Antibody recognition of a bacterial (2Fe-2S) ferredoxin domain-containing protein

Target sequence: MTNDELKQIAESVGIPKAQRHIFLCCDESKAKCCSPETSREAWEYLKARLDELGLVGAGAILRSKSFCLRICAGGPIAVVYPEGAWYHSCTPPVLERIIQEHLRHGTLVREFLFAVRPLQPQPPEDACEIGGSKPPEGFTEPIK

Starting antibody Fv: VH: EVQLLESGGGLVQPGGSLRLSCAASGFTFNFDSMNWVRQAPGKGLEWVSSINLGSGNTYYADSVKGRFTISRDNSKNTLYLQMNSLRAEDTAVYYCAGGFSDSIMAVWGQGTTVTVSS VL: DIQMTQSPSSLSASVGDRVTITCRSSQRISKLLNWYQQKPGKAPKLLIFVASFLRSGVPSRFRGSGSETDFTLTISGLQPEDSATYYCQQGHDGRFTFGGGTKVEIK

The two are predicted to dock like this:
């Protein structure tokens, strides 16, 4: 697998244009935050619904299935970046609200939100010694 | 839109082999699963084989295990079904189907006909 | 393999009727069940996914329900274009077996 082949894959899944990335806790081997069946249902719904809405690929939303996100109760657990919004009880109805309100429009779904921590870009501690770059700006641009 | 087009069907004698192809257009690597589903004349849908495109895992119906092989060529965006040791009961329309989930067949081709007859 | 038992195998009903199709699995599959519609000479089309969610563009007269082993597809206010064969399909594992189908005919 060459770098050029990897870049083509990244373009096909929408990485260069991604606006938001949702991670859903779906550890089918361990039932820490919820049952494996509940996690599978949620994950299948999320993927199918993002596709129906044209958000997969060129539609600017990335989605990933994750093992444990370290929140071992109140699942399914999801986190959405760049906002760093952490959601509990992410069953299909809750995911639908997250899709329509947060993923598409940037409005946090406060009813199921239990933490917010945006990850800020920071240069390495020695970046000034090697000519560090300024943090990126404008990472909250709307999804088209 | 994603479109799927099957090819490679035809008339073959029992014990023979065929390779079916399913060409995908309108996407490159976004499907999470692809499947072969067949339908014998006047009968219902029968799942034949699946490939999970993330894990690479393959699955086969008991009726075809050991005789059929599902595979994919990512560079050609094409799914294959190699069918060996064909039997009269393999006579069917073969559909290729898949989608952006592991188990939901959101997109279907129009099918290719396989007839196994002496 | 997970066996999917669909009933009835066929039914005949009038425009405007409410029809119910059932699908039973041989083991628990949570809500990982999909429904397809197939008209003669055509490929199947996805109608409902994850037991109860309608695919975009599917009329609201279609409703799916159920979990674990017992699932139902209901058509409220049957229309002429609903004449088709309906299939359930389980998505619980990598072996996605179908029910036997239910042929719906308009009287």
């Amino acid at each position: 697998m060459t770098n050029d082949e990897l870049k083509q894959i990244a373009e096909s899944v929408g990485i260069p244009k991604a606006q938001r990335h949702i991670f859903l806790c779906c550890d089918e081997s361990k039932a820490k935050c919820c049952s494996p069946e509940t996690s599978r249902e949620a994950w299948e719904y999320l993927k199918a619904r993002l596709d129906e809405l044209g958000l997969v690929g060129a539609g600017a939303i990335l989605r990933s299935k994750s093992f444990c996100l370290r929140i071992c109760a109140g699942g399914p657990i999801a986190v959405v970046y760049p906002e760093g919004a952490w959601y509990h009880s992410c069953t299909p109805p809750v995911l639908e609200r997250i899709i329509q309100e947060h993923l598409r429009h940037g409005t946090l779904v406060r009813e199921f939100l239990f933490a917010v921590r945006p990850l800020q870009p920071q240069p390495p501690e020695d970046a000034c010694e090697i000519g560090g770059s300024k943090p990126p700006e404008g990472f909250t641009e709307p999804i088209k | 839109e994603v479109q799927l087009l099957e090819s490679g069907g035809g008339l073959v004698q029992p014990g023979g082999s065929l390779r079916l192809s399913c060409a995908a257009s309108g996407f490159t690597f976004n499907f999470d699963s692809m499947n072969w589903v067949r339908q014998a004349p006047g009968k219902g849908l029968e799942w034949v084989s699946s490939i999970n495109l993330g894990s690479g895992n393959t699955y086969y119906a008991d009726s075809v295990k050991g005789r059929f092989t599902i595979s994919r060529d990512n560079s050609k965006n094409t799914l294959y079904l190699q069918m060996n040791s064909l039997r009269a009961e393999d006579t069917a329309v073969y559909y290729c189907a898949g989608g952006f989930s592991d188990s939901i067949m959101a997109v279907w081709g129009q099918g290719t006909t396989v007839t196994v007859s002496s | 393999d997970i066996q999917m038992t669909q009933s009835p195998s066929s039914l005949s009903a009038s425009v405007g009727d409410r029809v119910t199709i059932t699908c039973r699995s041989s083991q628990r599959i949570s809500k990982l069940l999909n429904w397809y519609q197939q008209k003669p000479g055509k490929a199947p089309k996805l109608l409902i996914f994850v037991a109860s969610f309608l695919r975009s563009g599917v009329p609201s007269r279609f409703r799916g329900s159920g979990s674990e082993t017992d699932f139902t597809l209901t058509i409220s206010g049957l229309q002429p274009e609903d004449s088709a064969t309906y299939y359930c399909q389980q998505g619980h594992d990598g072996r996605f077996t179908f029910g036997g189908g239910t042929k719906v005919e308009i009287k």

The site centers on a helical stretch of the target, where E37, E41, E44, D51 and E52 mingle with basic R40 and K47, and Y45 and A48 offer nonpolar surface. Antibody residues are marked HC (heavy chain) or LC (light chain) and numbered sequentially along each chain; unmarked residues belong to the target. All structures and binding effects here are computed and would need testing by experiment.

The first candidate combines HC D102Q in CDR-H3 with LC V50N in CDR-L2. Predicted affinity is far lower than for the starting baseline. The substitutions remove the charge that pairs with K47 and put a polar group beside Y45, but no reliable complex emerges to show which matters.

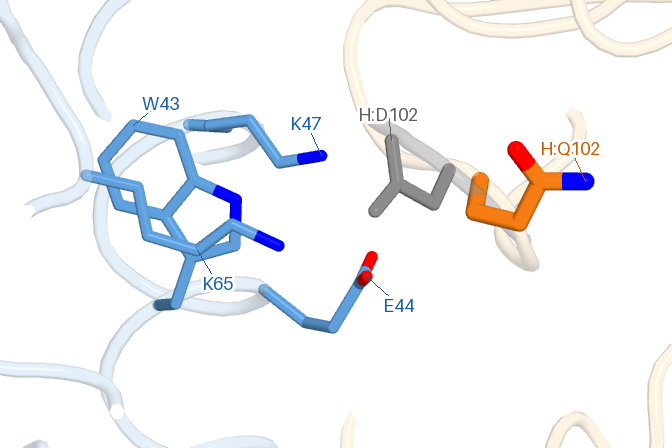
HC D102Q near E44 and K47, with the old side chain gray, the new one orange and target residues blue. These views use one predicted model apiece and draw its polar contacts as dashes; some don't hold up in repeat predictions, and the text doesn't count them.

HC F100H in CDR-H3 with LC S56I in CDR-L2 is expected to enhance affinity. Histidine keeps contact with D51 but loses V56. Isoleucine retains the backbone hydrogen bond to E52 and adds packing against E52 and L53, a plausible source of the gain. Both substitutions enter the baseline.

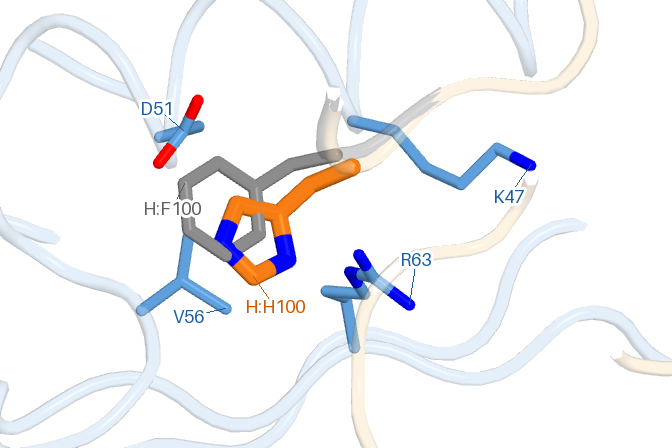
HC F100H beside D51 and V56.

HC D102E with LC L54I in CDR-L2 leaves predicted affinity about the same. The longer acid loses the K47 salt bridge and remains near like-charged E44, while HC S101 gains contact with K47, perhaps compensating. Either residue at LC 54 only grazes E52. The baseline stays.

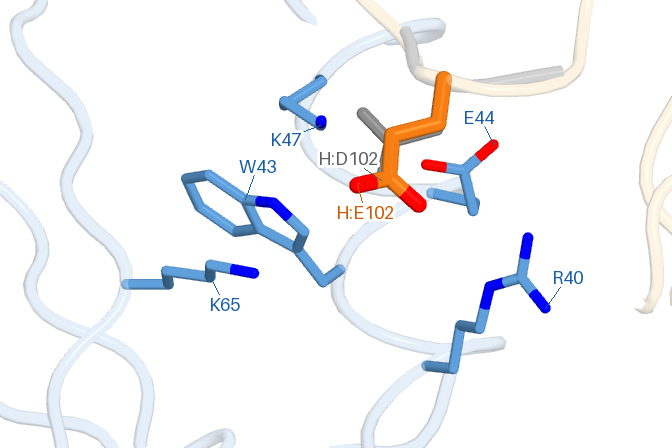
HC D102E near E44 and K47.

HC S103R in CDR-H3, LC F49N in the framework and LC F53I in CDR-L2 are together computed to be strongly unfavorable. They replace a serine hydrogen-bonded to E44 and two rings that between them cover Y45, A48 and P92. Losing that cover may be costly, although the complex cannot be modelled with confidence.

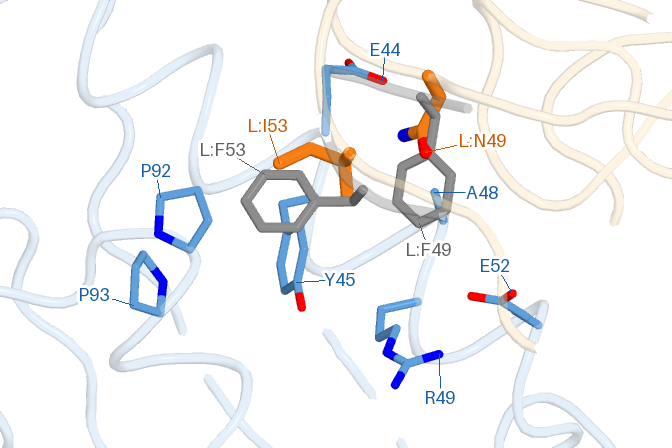
LC F53I and LC F49N around Y45, A48 and P92.

With LC L32F in CDR-L1, LC V50L and LC F53Y, predicted affinity is higher. Leucine packs against E44 and Y45, which valine scarcely reaches, suggesting that the longer side chain fills a gap. LC F32 lies against R40 and E41, and LC Y53 preserves contact with Y45 and P92. All three are carried forward, despite lost hydrogen bonds from CDR-L1 to E41.

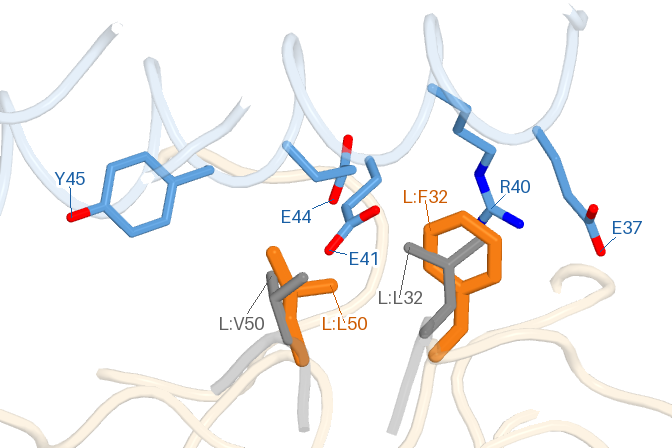
LC L32F and LC V50L along R40, E41, E44 and Y45.

Pairing HC S101I in CDR-H3 with LC F32L is expected to reduce affinity greatly. The small serine sits at the edge of E44 and K47, where a branched replacement might crowd the loop, and the ring against R40 and E41 is removed. Without a dependable bound structure, both explanations are tentative.

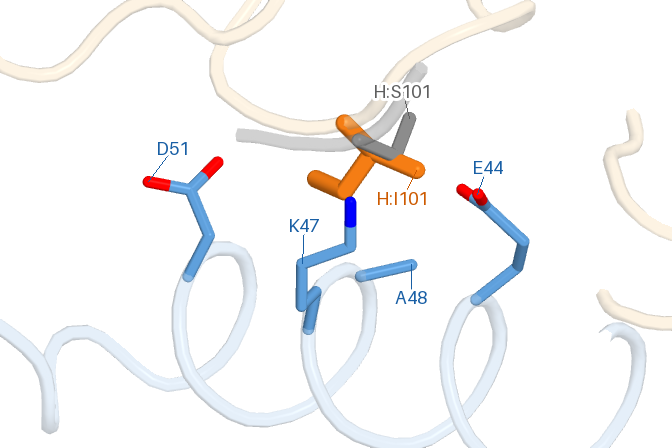
HC S101I near E44 and K47.

LC S30N in CDR-L1 with LC Y53M is computed to be unfavorable. Asparagine still meets E37, and methionine still meets Y45 and P92, so the local contacts do not explain the result. Farther away, HC S103 loses its hydrogen bonds to E44, which may contribute.

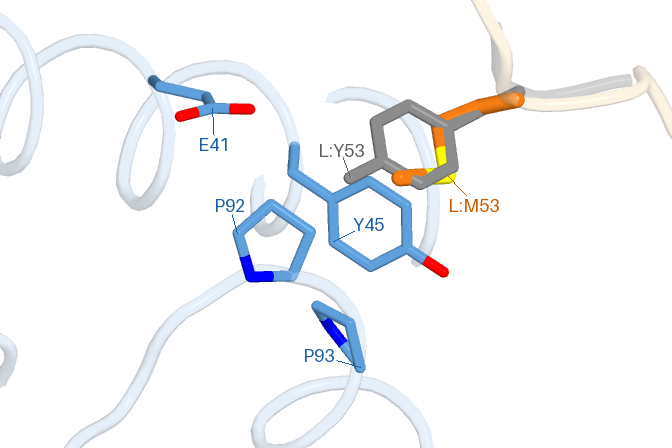
LC Y53M beside Y45 and P92.

For LC F32D with LC I56H, predicted affinity is much lower. Aspartate forms a salt bridge with R40 but gives up packing against E41, while histidine keeps E52 and loses R49 and L53. The bonds from HC S103 to E44 and from the LC H92 backbone to R40 also disappear. A new charge pair apparently cannot repay these losses.

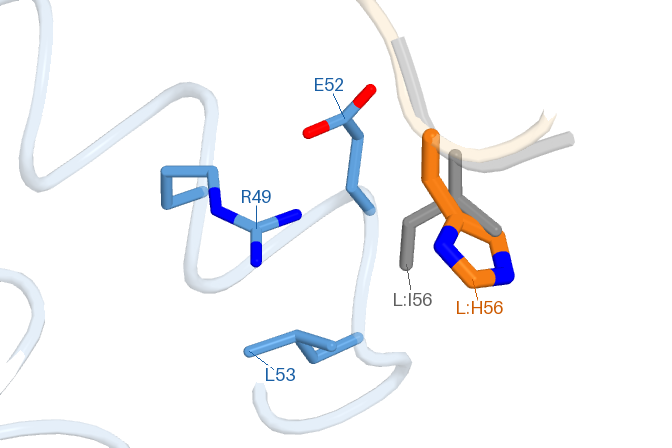
LC I56H among R49, E52 and L53.

A candidate carrying HC A106Y in CDR-H3 with LC K31S and LC F32N in CDR-L1 is expected to reduce affinity. Tyrosine reaches E52 and asparagine hydrogen-bonds to R40. However, the lysine's salt bridge to E41 and the phenylalanine's packing are lost, as is the bridge from HC D32 to R63. These seem to outweigh the new contacts.

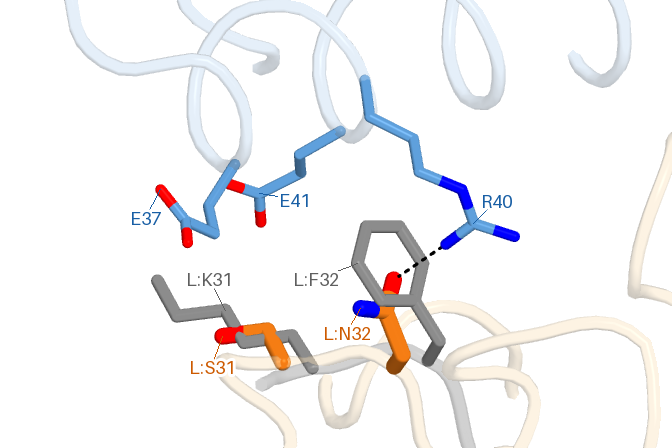
LC F32N and LC K31S near E37, R40 and E41.

HC H100F with LC R95P in CDR-L3 is computed to be favorable. Where histidine packs only against D51, the restored phenylalanine covers K47, A48 and D51, and its backbone hydrogen-bonds to K47. Nearby, HC S101 bonds to E44, HC S103 bonds to R40, and LC R55 pairs with D51. Neither residue at LC 95 contacts the target consistently, so any contribution from proline is probably indirect, perhaps through loop shape. This candidate becomes the baseline.

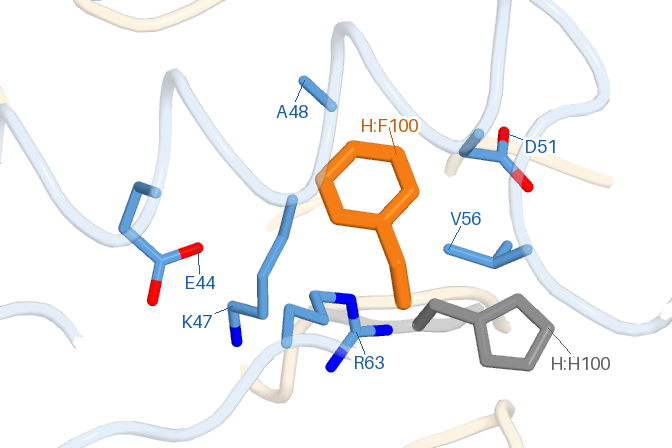
HC H100F beside K47, A48 and D51.

Predicted affinity with HC F100Y and LC I56S is lower. Tyrosine meets D51 and V56 but leaves K47 and A48, possibly because its hydroxyl favors a different ring position. Serine keeps the E52 contacts, which points tentatively to the HC substitution as the cause.

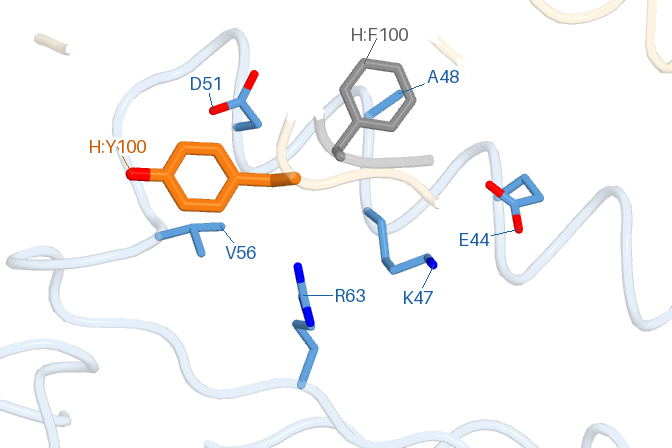
HC F100Y among K47, A48, D51 and V56.

HC I104R in CDR-H3 with LC F32I is expected to reduce affinity sharply. Arginine gains a salt bridge to E44 and touches A48, but HC F100 loses K47 and A48, suggesting competition for space. LC I32 reaches only R40, whereas the ring in this baseline spans E37, R40 and E41.

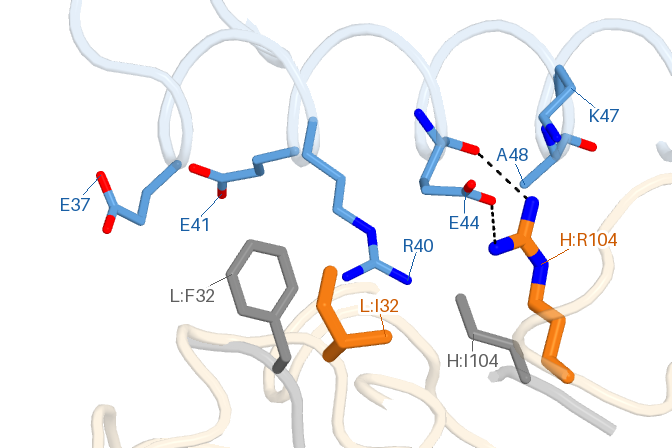
LC F32I and HC I104R with R40, E41, E44 and A48.

The combination of HC F100Q, HC S101T and LC F32Y is computed to be highly unfavorable. Glutamine trades packing against K47 and A48 for hydrogen bonds to D51 and R63. Threonine touches E44 and K47 without serine's hydrogen bond, and tyrosine bonds to the target backbone at E37 and E41. The added polar contacts may not offset the cost of shedding water and losing nonpolar cover.

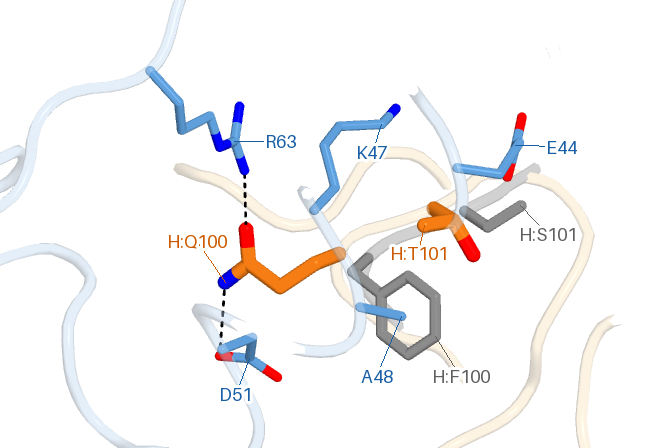
HC F100Q and HC S101T near E44, K47, D51 and R63.

With HC N30E and HC D32E in CDR-H1, plus LC F49H, predicted affinity is far lower. HC E32 preserves the K47 salt bridge, but HC E30 brings negative charge close to D51, and histidine loses the packing against Y45 and A48. Repulsion and poorer burial could both contribute.

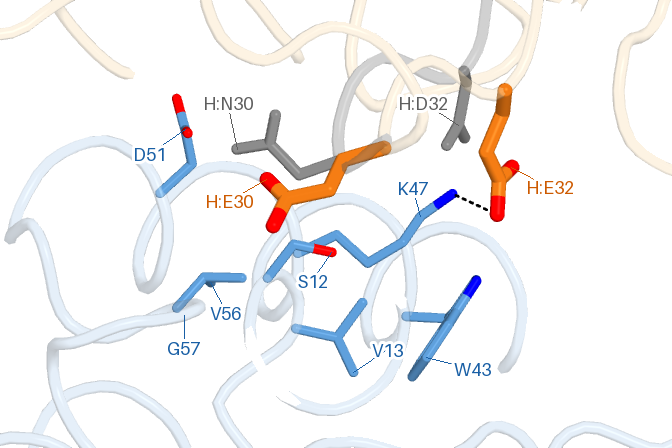
HC N30E and HC D32E near K47 and D51.

HC S33A in CDR-H1, HC I104S and LC I56S are together expected to reduce affinity. Neither HC position makes much contact before or after, and LC S56 holds on to E52. The effect may be indirect, since HC F100 loses A48 and its bond to K47, while HC D32 and HC D102 approach like-charged E44. The baseline is retained.

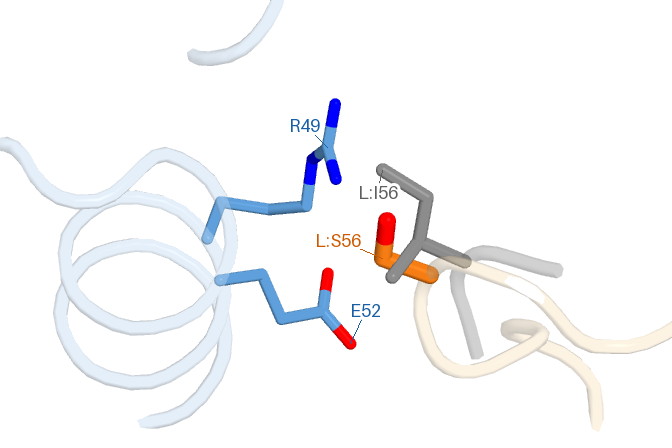
LC I56S beside R49 and E52.

The best design carries LC L32F, LC V50L, LC F53Y, LC S56I and LC R95P, with the HC back at its starting sequence. Its interface is confidently modelled, and its predicted affinity is far higher than at the start.

Final sequence: VH: EVQLLESGGGLVQPGGSLRLSCAASGFTFNFDSMNWVRQAPGKGLEWVSSINLGSGNTYYADSVKGRFTISRDNSKNTLYLQMNSLRAEDTAVYYCAGGFSDSIMAVWGQGTTVTVSS VL: DIQMTQSPSSLSASVGDRVTITCRSSQRISKFLNWYQQKPGKAPKLLIFLASYLRIGVPSRFRGSGSETDFTLTISGLQPEDSATYYCQQGHDGPFTFGGGTKVEIK

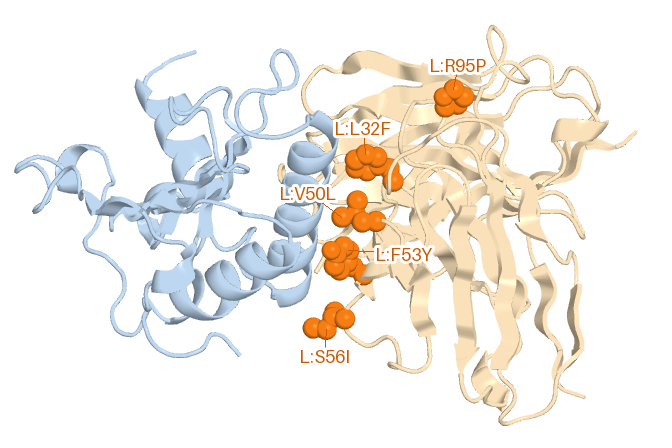
The final complex, with the target pale blue, the antibody pale orange and side chains that differ from the start as orange spheres.

The predictions favor a binder that lays large nonpolar side chains along this charged helix, although no substitution is tested alone. Phenylalanine suits LC 32 over E37, R40 and E41, and HC 100 over K47, A48 and D51. Around Y45, the preferred set is aromatic at LC 49 and LC 53 with leucine at LC 50, while isoleucine at LC 56 meets E52. Complementary charges support this packing, with HC D32 paired to K47, LC K31 to E41, and LC R55 to D51 and E52. Small serines at HC 101 and HC 103 supply hydrogen bonds. The predictions disfavor trading the rings for polar contacts, adding bulk at HC 101, HC 103 or HC 104, and placing an acid beside D51.